Changing a nanobody against a DNA ligase D 3'-phosphoesterase domain-containing protein

The target is a DNA ligase D 3'-phosphoesterase domain-containing protein, possibly one domain of it: MDKYRFVVHEHNARRAGLHYDLRLEMDGVLKDWAFRKPLPLEPGVKRYGVQQEDHDLYWLDFEGEIEEGYGAGTMKIWDKGEYEVLERTPDKMVLMFHGSKLKGKYVMLRFKDGWLFFKV

The starting binder is this nanobody, numbered sequentially along its chain: EVQLVESGGGLVQPGGSLTLSCAASGSGFSLYDMAWYRQAPGKKRELVAGIESDGTKAYMDSVKGRFTISRDNAKNSVYLQMNSLRAEDTAVYYCAAHRKLPSGRFVPYWGQGTLVTVSS

Folding the sequences together gives this model.
Amino acid sequence: MDKYRFVVHEHNARRAGLHYDLRLEMDGVLKDWAFRKPLPLEPGVKRYGVQQEDHDLYWLDFEGEIEEGYGAGTMKIWDKGEYEVLERTPDKMVLMFHGSKLKGKYVMLRFKDGWLFFKV
Amino acid sequence: EVQLVESGGGLVQPGGSLTLSCAASGSGFSLYDMAWYRQAPGKKRELVAGIESDGTKAYMDSVKGRFTISRDNAKNSVYLQMNSLRAEDTAVYYCAAHRKLPSGRFVPYWGQGTLVTVSS
């Protein structure tokens, strides 16, 4: 099973406020979902996130400041590591995470105009 | 295809300043996200600062407040103003251009690099 990289950025944006960007190396880009709360570390909690524009892979190691433009604020790495894709359809992904915080099996499931993210 | 040529590197004392330039050839410069990377001897190439096509600027914590990135679309150029230089900033600095292909993938183009040495 191929492993891919991920990062979760804690983004303290001046305009949008504090949120968490889950970024997955997938299809040669970073697929990006914004969550208003920290991602779940235990089963029983489902987080709702909204998919954002794809980002370049150079964001994988970014920790710093965005001074101007959309998303201005600070960005810190909340978690990073590798993950594996166990299942993928247009509406559902089952992922195995090997991060410092995100560890184990997670589901990403399309819901309303966004996605649910939870540990199983 | 774009070609990138860095200039402005040299020897400078700690606390000094230096301006790097990157001239791009080819069409579509205003559509590219541009970045500066650096590679010190024996180390991996690391991101320093980026400037997206929309003008959004991002800085790694190691250079925030000391380095300023800018671009001039009319001159097909990107710049890195480096102030308060430290020995740790010694590296070959690379300009990079990132373009999103119609397929959705990002393809980086690299310059040849310019050496910056910070030494007493």
């Amino acid at each position: 099973m191929d492993k891919y990289r991920f990062v979760v950025h804690e983004h303290n944006a001046r305009r949008a406020g504090l949120h968490y960007d889950l970024r997955l190396e997938m299809d040669g880009v970073l697929k990006d979902w914004a969550f208003r709360k920290p991602l779940p570390l235990e089963p029983g909690v489902k987080r709702y996130g909204v998919q954002q524009e794809d980002h370049d892979l150079y964001w994988l190691d970014f920790e710093g400041e965005i001074e101007e433009g959309y998303g201005a604020g600070t960005m810190k790495i909340w978690d990073k590591g590798e993950y594996e894709v166990l299942e993928r359809t247009p509406d559902k992904m089952v992922l195995m995470f090997h991060g410092s915080k995100l560890k184990g099996k997670y589901v990403m499931l399309r819901f309303k105009d966004g996605w649910l993210f939870f540990k199983v | 295809e774009v070609q990138l040529v860095e200039s402005g590197g040299g020897l400078v004392q700690p606390g000094g300043s230096l301006t790097l330039s990157c001239a791009a050839s080819g069409s579509g410069f205003s559509l590219y996200d541009m970045a500066w990377y650096r590679q010190a001897p024996g180390k991996k190439r690391e991101l320093v600062a980026g400037i997206e096509s929309d003008g959004t600027k991002a800085y790694m914590d190691s250079v925030k407040g000391r380095f300023t990135i800018s671009r001039d679309n009319a001159k097909n150029s990107v710049y890195l103003q480096m102030n308060s230089l430290r020995a740790e900033d010694t590296a070959v600095y690379y300009c990079a251009a990132h373009r999103k292909l119609p397929s959705g993938r990002f393809v980086p183009y690299w310059g040849q690099g310019t050496l910056v040495t910070v030494s007493s």

All structures and shifts in binding described here are computed predictions, and none has been measured.

Q: What happens when the binder has isoleucine in place of Met34 in CDR1 and methionine in place of Ala58 in CDR2?

A: Predicted affinity is higher than for the starting design, and both changes are carried forward. Binder position 34 has no steady contact with the target before or after. The binder's Ala58 rests against target Trp59 and Phe62, and methionine keeps those contacts while also reaching target Tyr58. A longer nonpolar side chain plausibly covers this aromatic patch better, but the changes come together, so neither can be given the credit.

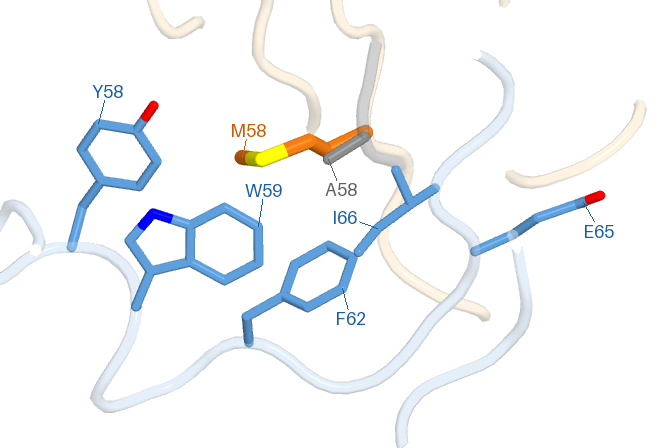
Methionine in place of binder Ala58, with the old side chain gray, the new one orange, and target Tyr58, Trp59, Phe62, Glu65 and Ile66 blue. The close-ups each come from a single predicted structure, whose polar contacts are dashed; the text follows the consensus of the predictions, so the two can differ.

Q: What does phenylalanine in place of Lys57 do in the binder's CDR2?

A: It makes predicted affinity far lower, and the change is dropped. The lysine lies against target Glu68, and its backbone forms a hydrogen bond with the backbone of target Glu67. The variant cannot be placed on the target with confidence, so its contacts are unknown. A flexible, positive side chain probably suits this acidic loop better than a bulky nonpolar ring.

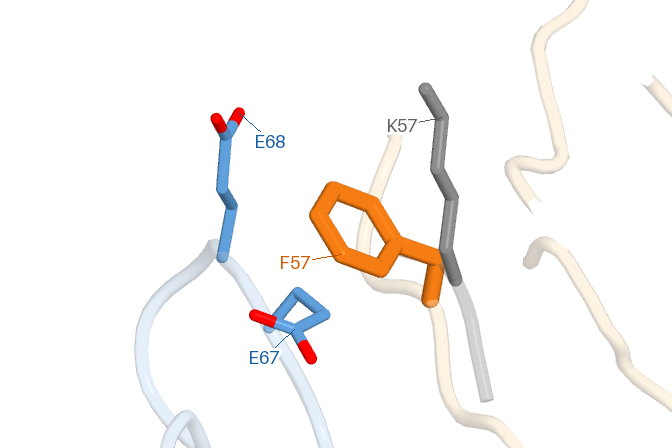
Phenylalanine in place of binder Lys57, shown with target Glu67 and Glu68.

Q: How does the binder fare with leucine in place of Glu52, also in CDR2?

A: Predicted affinity is higher, and this variant becomes the best design so far. The glutamate forms a hydrogen bond with target Tyr58, whereas leucine only grazes that residue. Meanwhile, the binder's Asp33 in CDR1 gains a hydrogen bond to the same tyrosine. One reading is that the tyrosine keeps a polar partner while the binder sheds a negative charge facing an acidic surface.

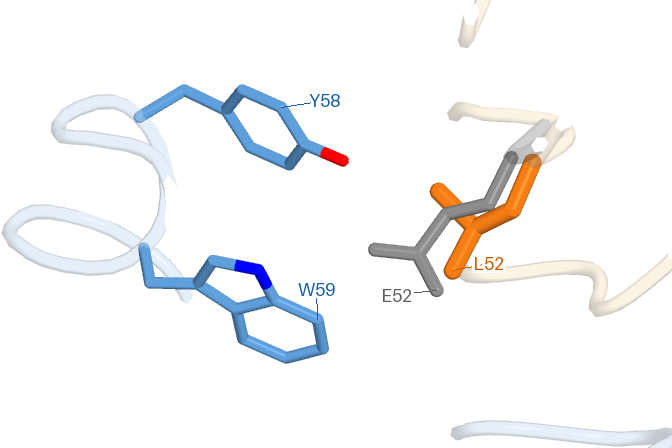
Leucine in place of binder Glu52, shown with target Tyr58 and Trp59.

Q: What follows from lysine in place of Tyr59 in the binder's CDR2?

A: Predicted affinity stays about the same, so the tyrosine remains. Both residues make a backbone hydrogen bond with target Glu65 and lie against target Glu67, and lysine adds a salt bridge to the latter. Nearby, binder Lys57 gains a backbone hydrogen bond with target Glu68, while binder Thr56 stops resting against that glutamate. The gains and the loss may offset each other, and a salt bridge open to water is often worth little.

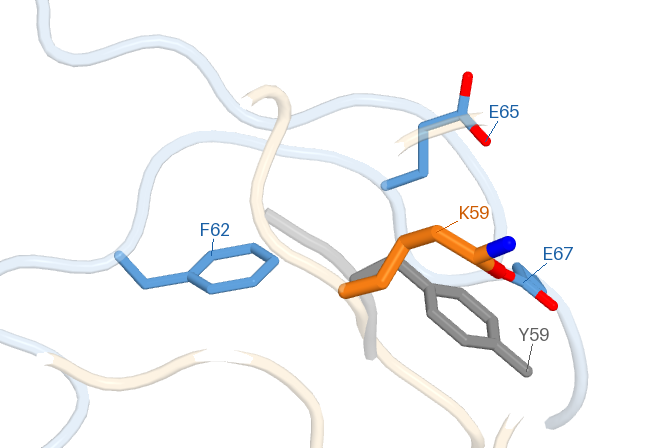
Lysine in place of binder Tyr59, shown with target Phe62, Glu65 and Glu67.

Q: What about serine in place of Gly28 in the binder's CDR1?

A: There is little difference in predicted affinity, and the change is not kept. Neither residue is in steady contact with the target, so the added hydroxyl presumably has nothing there to engage.

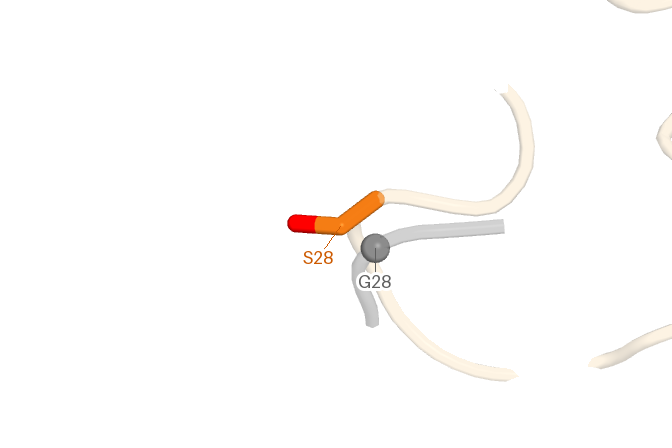
Serine in place of binder Gly28, with no target residue close enough to be drawn.

Q: What is the effect of serine in place of Gly55 in the binder's CDR2?

A: Predicted affinity is essentially unchanged, and glycine stays. Each residue only brushes target Glu68. The position appears to lie at the rim of the interface, where a small polar side chain fits without adding a useful contact.

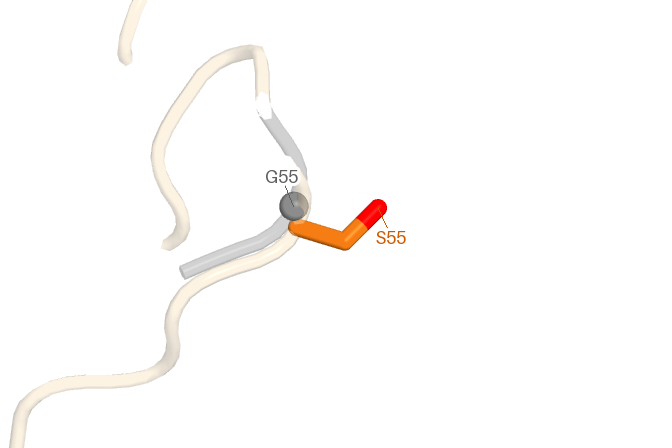
Serine in place of binder Gly55, with no target residue near enough to appear.

Q: How does leucine in place of Met58, in the binder's CDR2, compare?

A: The two designs have about equal predicted affinity, so methionine is retained. Leucine still meets target Trp59 and Phe62, but exchanges the contact with target Tyr58 for one with target Ile66. This suggests that the patch accepts nonpolar side chains of similar size and different shape, and that reaching the tyrosine from here is not essential.

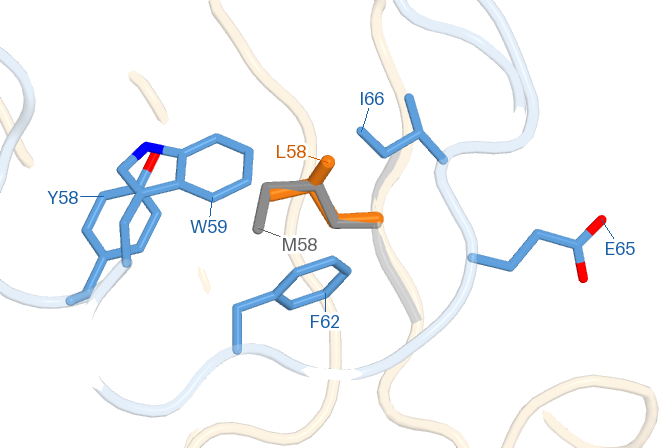
Leucine in place of binder Met58, shown with target Tyr58, Trp59, Phe62, Glu65 and Ile66.

Q: What happens with lysine in place of His98 and phenylalanine in place of Lys100, both in the binder's CDR3?

A: Predicted affinity is far lower, and neither change is kept. Beforehand, the histidine sits against target Asp56 and Tyr58 and forms a hydrogen bond with the aspartate, while binder Lys100 just skims target Asp54. No reliable bound arrangement emerges for the variant, leaving no new contacts to compare. Lysine may fit poorly where the compact histidine ring sits, or the positive charge at binder position 100 may matter; this variant cannot separate the two.

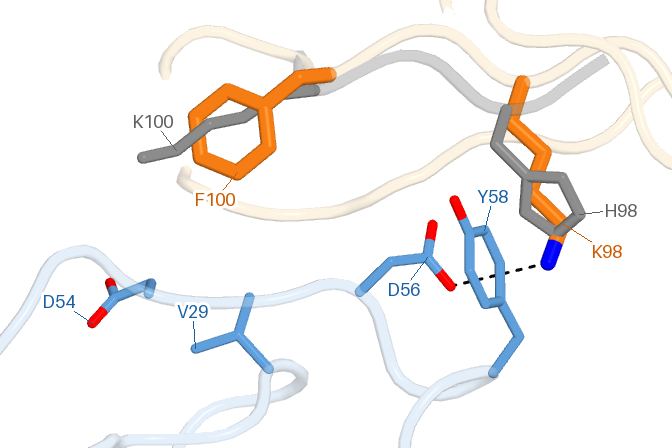
Lysine in place of binder His98 and phenylalanine in place of binder Lys100, shown with target Val29, Asp54, Asp56 and Tyr58.

Q: What does alanine in place of Pro108 do in the binder's CDR3?

A: It gives higher predicted affinity and becomes part of the best design so far. Neither proline nor alanine makes steady contact with the target, and binder His98 ceases to rest against target Asp56. These contacts do not explain the gain. Proline restricts the backbone, so its removal might let the loop settle differently, but that is conjecture.

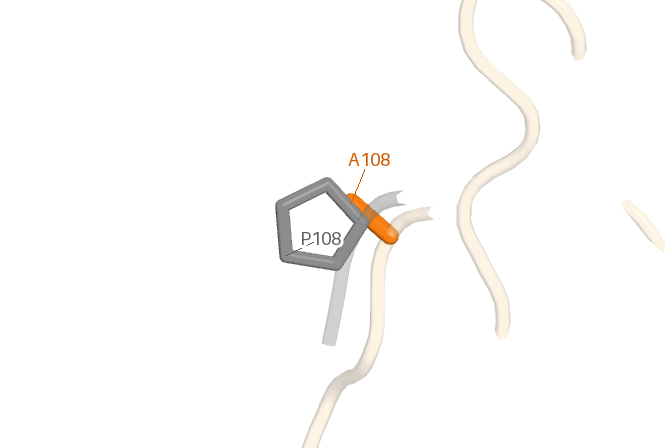
Alanine in place of binder Pro108, with no target residue close enough to be drawn.

Q: How does the binder fare with tyrosine in place of His98 in CDR3?

A: Its predicted affinity is much lower, so histidine stays. In the best design so far, the histidine leans on target Tyr58; the new side chain meets both that residue and target Asp56. Binder Asp33 also comes to rest against target Tyr58, and binder Lys64 gains a salt bridge with target Glu65, but binder Phe106 loses touch with target Asp54. The larger ring may crowd the site and shift CDR3 in a way the added contacts cannot repay.

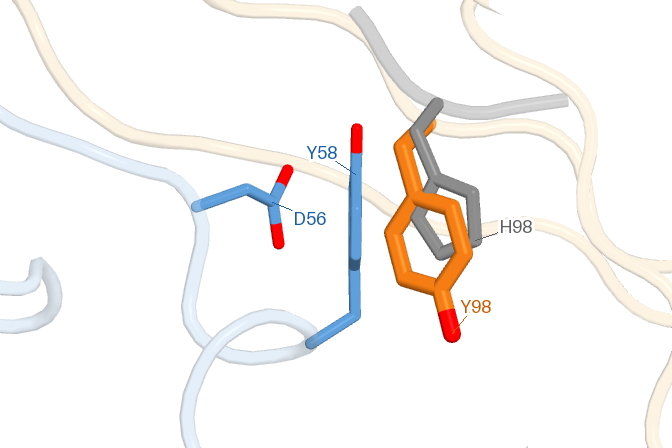
Tyrosine in place of binder His98, shown with target Asp56 and Tyr58.

Q: What follows from threonine in place of Lys100 together with alanine in place of Gly104 in the binder's CDR3?

A: The pair leaves predicted affinity far lower and is discarded. Threonine loses the lysine's faint contact with target Asp54, while alanine, like glycine, only grazes target Val29. Binder Asp33 now lies against target Tyr58, and binder His98 against target Asp56. Such modest differences do not account for so large a drop. Losing a positive charge near the target's aspartates could contribute, as could losing glycine's flexibility, but neither change is tested alone.

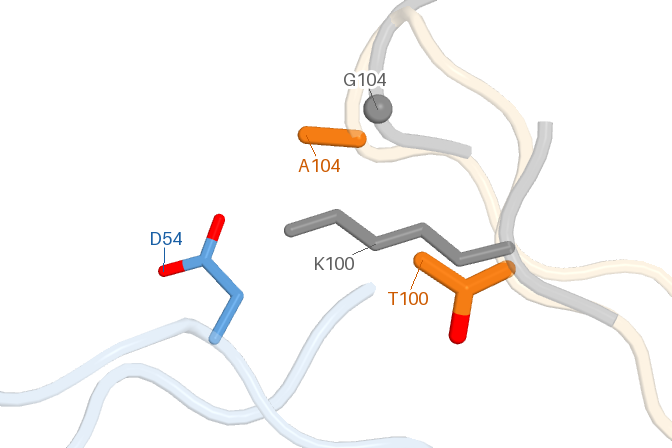
Threonine in place of binder Lys100 and alanine in place of binder Gly104, shown with target Asp54.

Q: What about asparagine in place of His98 with arginine in place of Phe106, again in the binder's CDR3?

A: Predicted affinity comes out far lower, and both changes are dropped. Asparagine keeps the histidine's contact with target Tyr58 and adds target Asp56. Arginine, like phenylalanine, lies across target Val29, Asp54, His55 and Asp56, and adds a hydrogen bond to the backbone of Asp54 and a salt bridge with Asp56. However, binder Asp33 ends up close to the like charge of target Asp56. That repulsion, or the loss of either ring, may outweigh the new polar bonds.

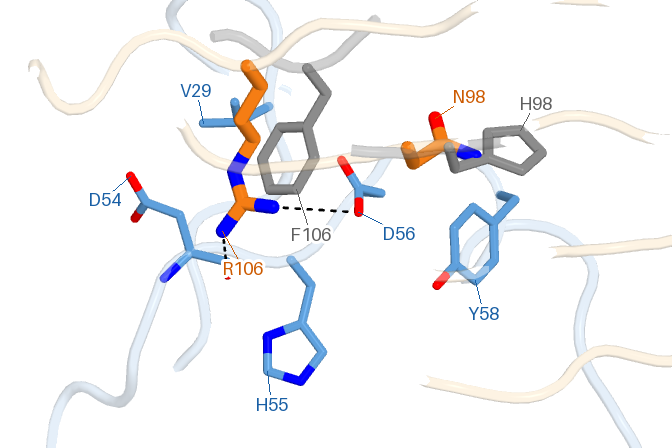
Asparagine in place of binder His98 and arginine in place of binder Phe106, shown with target Val29, Asp54, His55, Asp56 and Tyr58.

Q: What is the effect of glycine in place of Lys57 and tryptophan in place of Tyr59 in the binder's CDR2?

A: This variant has lower predicted affinity and is set aside. The backbone hydrogen bonds with target Glu65 and Glu67 survive, and tryptophan rests against Glu67 as tyrosine does. Glycine, however, gives up the lysine's close contact and salt bridge with target Glu68. Elsewhere, binder Met58 reaches target Ile66 and binder Lys64 forms a salt bridge with target Glu65. Losing Lys57 is a plausible cause, consistent with the earlier phenylalanine there, though tryptophan may share the blame.

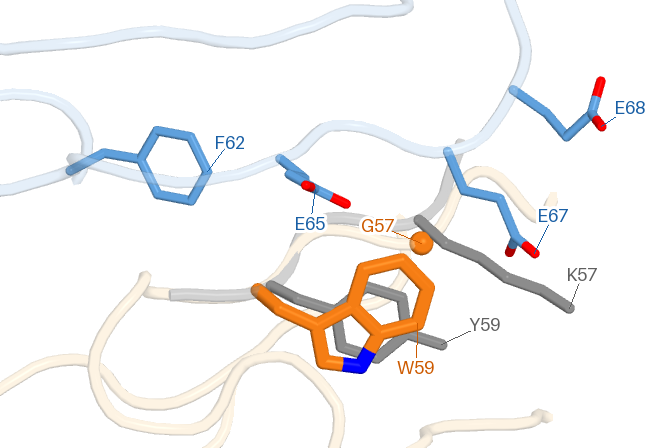
Glycine in place of binder Lys57 and tryptophan in place of binder Tyr59, shown with target Phe62, Glu65, Glu67 and Glu68.

Q: How does isoleucine in place of Val107, in the binder's CDR3, compare?

A: Predicted affinity holds roughly level, and valine remains. Neither side chain has a lasting contact with the target, so a little extra nonpolar bulk probably leaves the interface undisturbed.

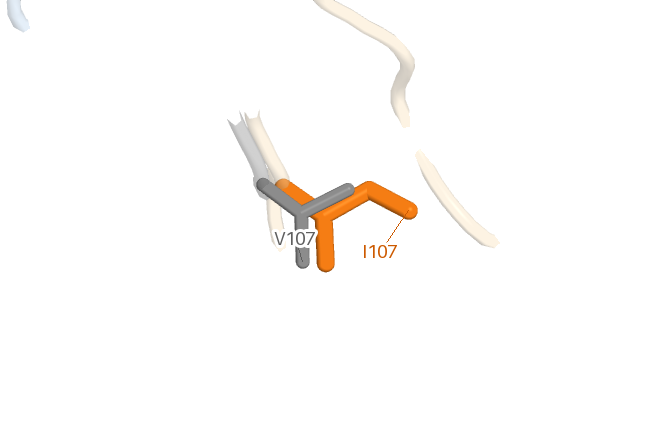
Isoleucine in place of binder Val107, with no target residue near enough to appear.

Q: What happens with lysine in place of Gly55 in the binder's CDR2?

A: Predicted affinity hardly moves, and the change is not kept. Glycine's glancing contact with target Glu68 disappears, and lysine finds no steady partner. Simply adding positive charge near this acidic loop does not seem to be enough.

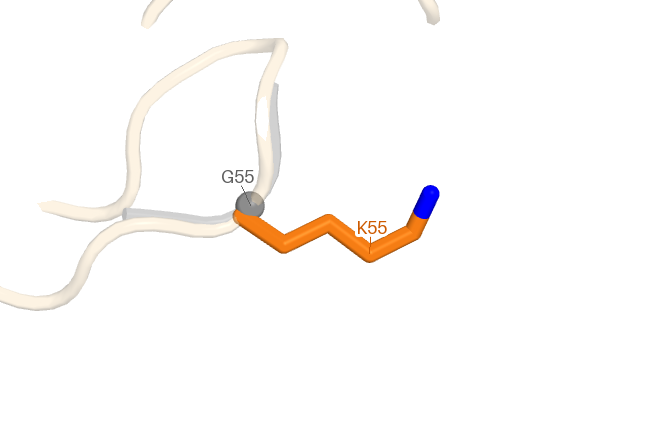
Lysine in place of binder Gly55, with no target residue close enough to be drawn.

Q: What does asparagine in place of the binder's Gly55 do?

A: It leaves predicted affinity about where it is, so glycine stays. Asparagine only skims target Glu68, just as glycine does. Taken with serine and lysine, this suggests a tolerant position that contributes little to the interface.

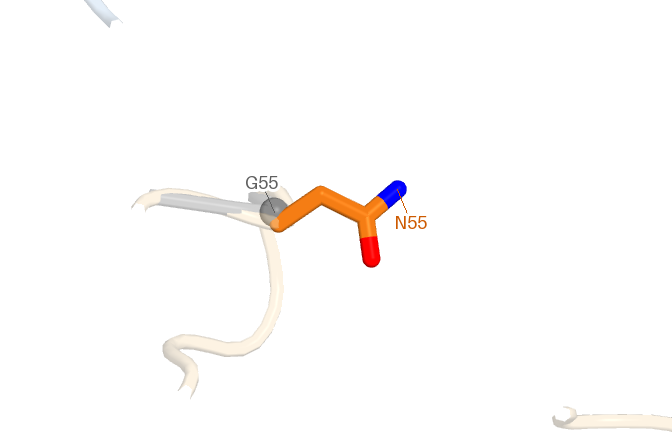
Asparagine in place of binder Gly55, with no target residue near enough to appear.

Q: How does the binder fare with phenylalanine in place of His98 in CDR3?

A: Predicted affinity is far lower, and histidine is retained. Phenylalanine meets target Asp56 as well as the histidine's partner, target Tyr58. Binder Asp33 settles against that tyrosine while binder Met58 loses contact with it. Binder Met60 now touches target Glu63, and the like charge of binder Asp61 is no longer close to that glutamate. Since tyrosine at position 98 also does badly, its hydroxyl is unlikely to be the main trouble; histidine's smaller ring or its nitrogens may be what suits the site.

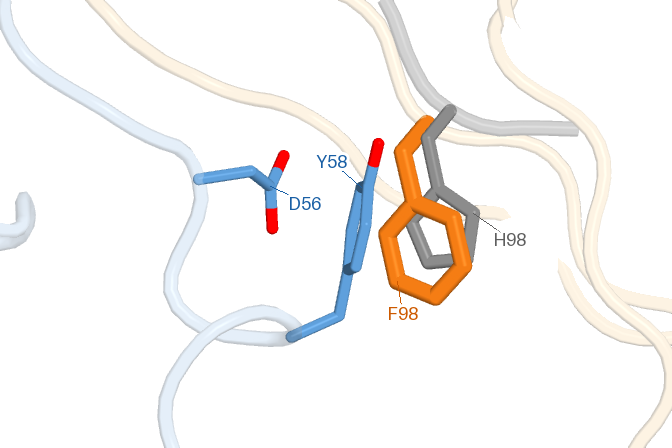
Phenylalanine in place of binder His98, shown with target Asp56 and Tyr58.

Q: What follows from tryptophan in place of Phe106 in the binder's CDR3?

A: The result is much lower predicted affinity, and phenylalanine stays. Tryptophan keeps the contacts with target Val29, His55 and Asp56 but loses target Asp54, while binder Lys64 gains a salt bridge with target Glu65. The larger double ring may sit less snugly on this surface, which would make shape matter more than aromatic character alone.

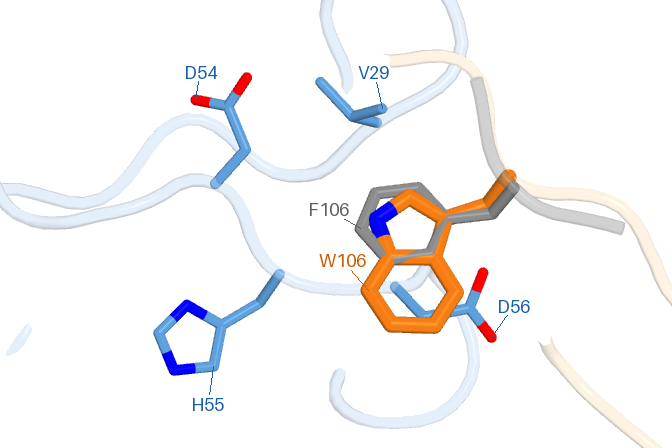
Tryptophan in place of binder Phe106, shown with target Val29, Asp54, His55 and Asp56.

The best design overall has isoleucine in place of Met34, leucine in place of Glu52, methionine in place of Ala58 and alanine in place of Pro108. Its predicted affinity is far higher than that of the starting design, and its interface is modelled with confidence.

Its sequence is: EVQLVESGGGLVQPGGSLTLSCAASGSGFSLYDIAWYRQAPGKKRELVAGILSDGTKMYMDSVKGRFTISRDNAKNSVYLQMNSLRAEDTAVYYCAAHRKLPSGRFVAYWGQGTLVTVSS

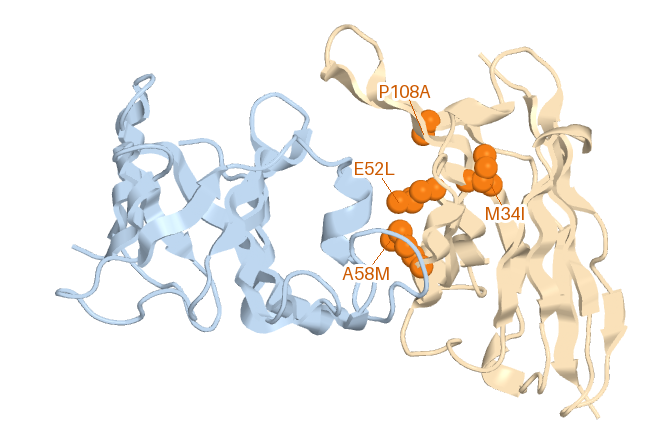
The whole final complex, with the target pale blue, the binder pale orange, and the side chains that differ from the start as orange spheres.

Against this target, the predictions favor a binder that covers the aromatic patch of target Tyr58, Trp59 and Phe62 with nonpolar side chains. Methionine or leucine serves at binder position 58, with framework residues Leu47 and Met60 also resting on target Phe62. Leucine is preferred to glutamate at binder position 52, with binder Asp33 supplying the hydrogen bond to target Tyr58.

Along the target's acidic loop, binder Lys57, Tyr59 and Asp61 pair backbone to backbone with target Glu67, Glu65 and Glu63, respectively, while binder Thr56 and Lys57 hold target Glu68. The predictions favor keeping lysine at binder position 57 and avoiding phenylalanine there. Extra positive charge at binder position 55 or 59 brings no clear predicted benefit.

In the binder's CDR3, the predictions favor His98 against target Tyr58, Phe106 across target Val29 and Asp54 to Asp56, and alanine over proline at position 108. Binder Lys100 and Gly104 are best left alone, although the evidence comes only from paired changes. Larger aromatic side chains at binder positions 98 and 106 are to be avoided, since predicted affinity is far lower with them even when new contacts appear.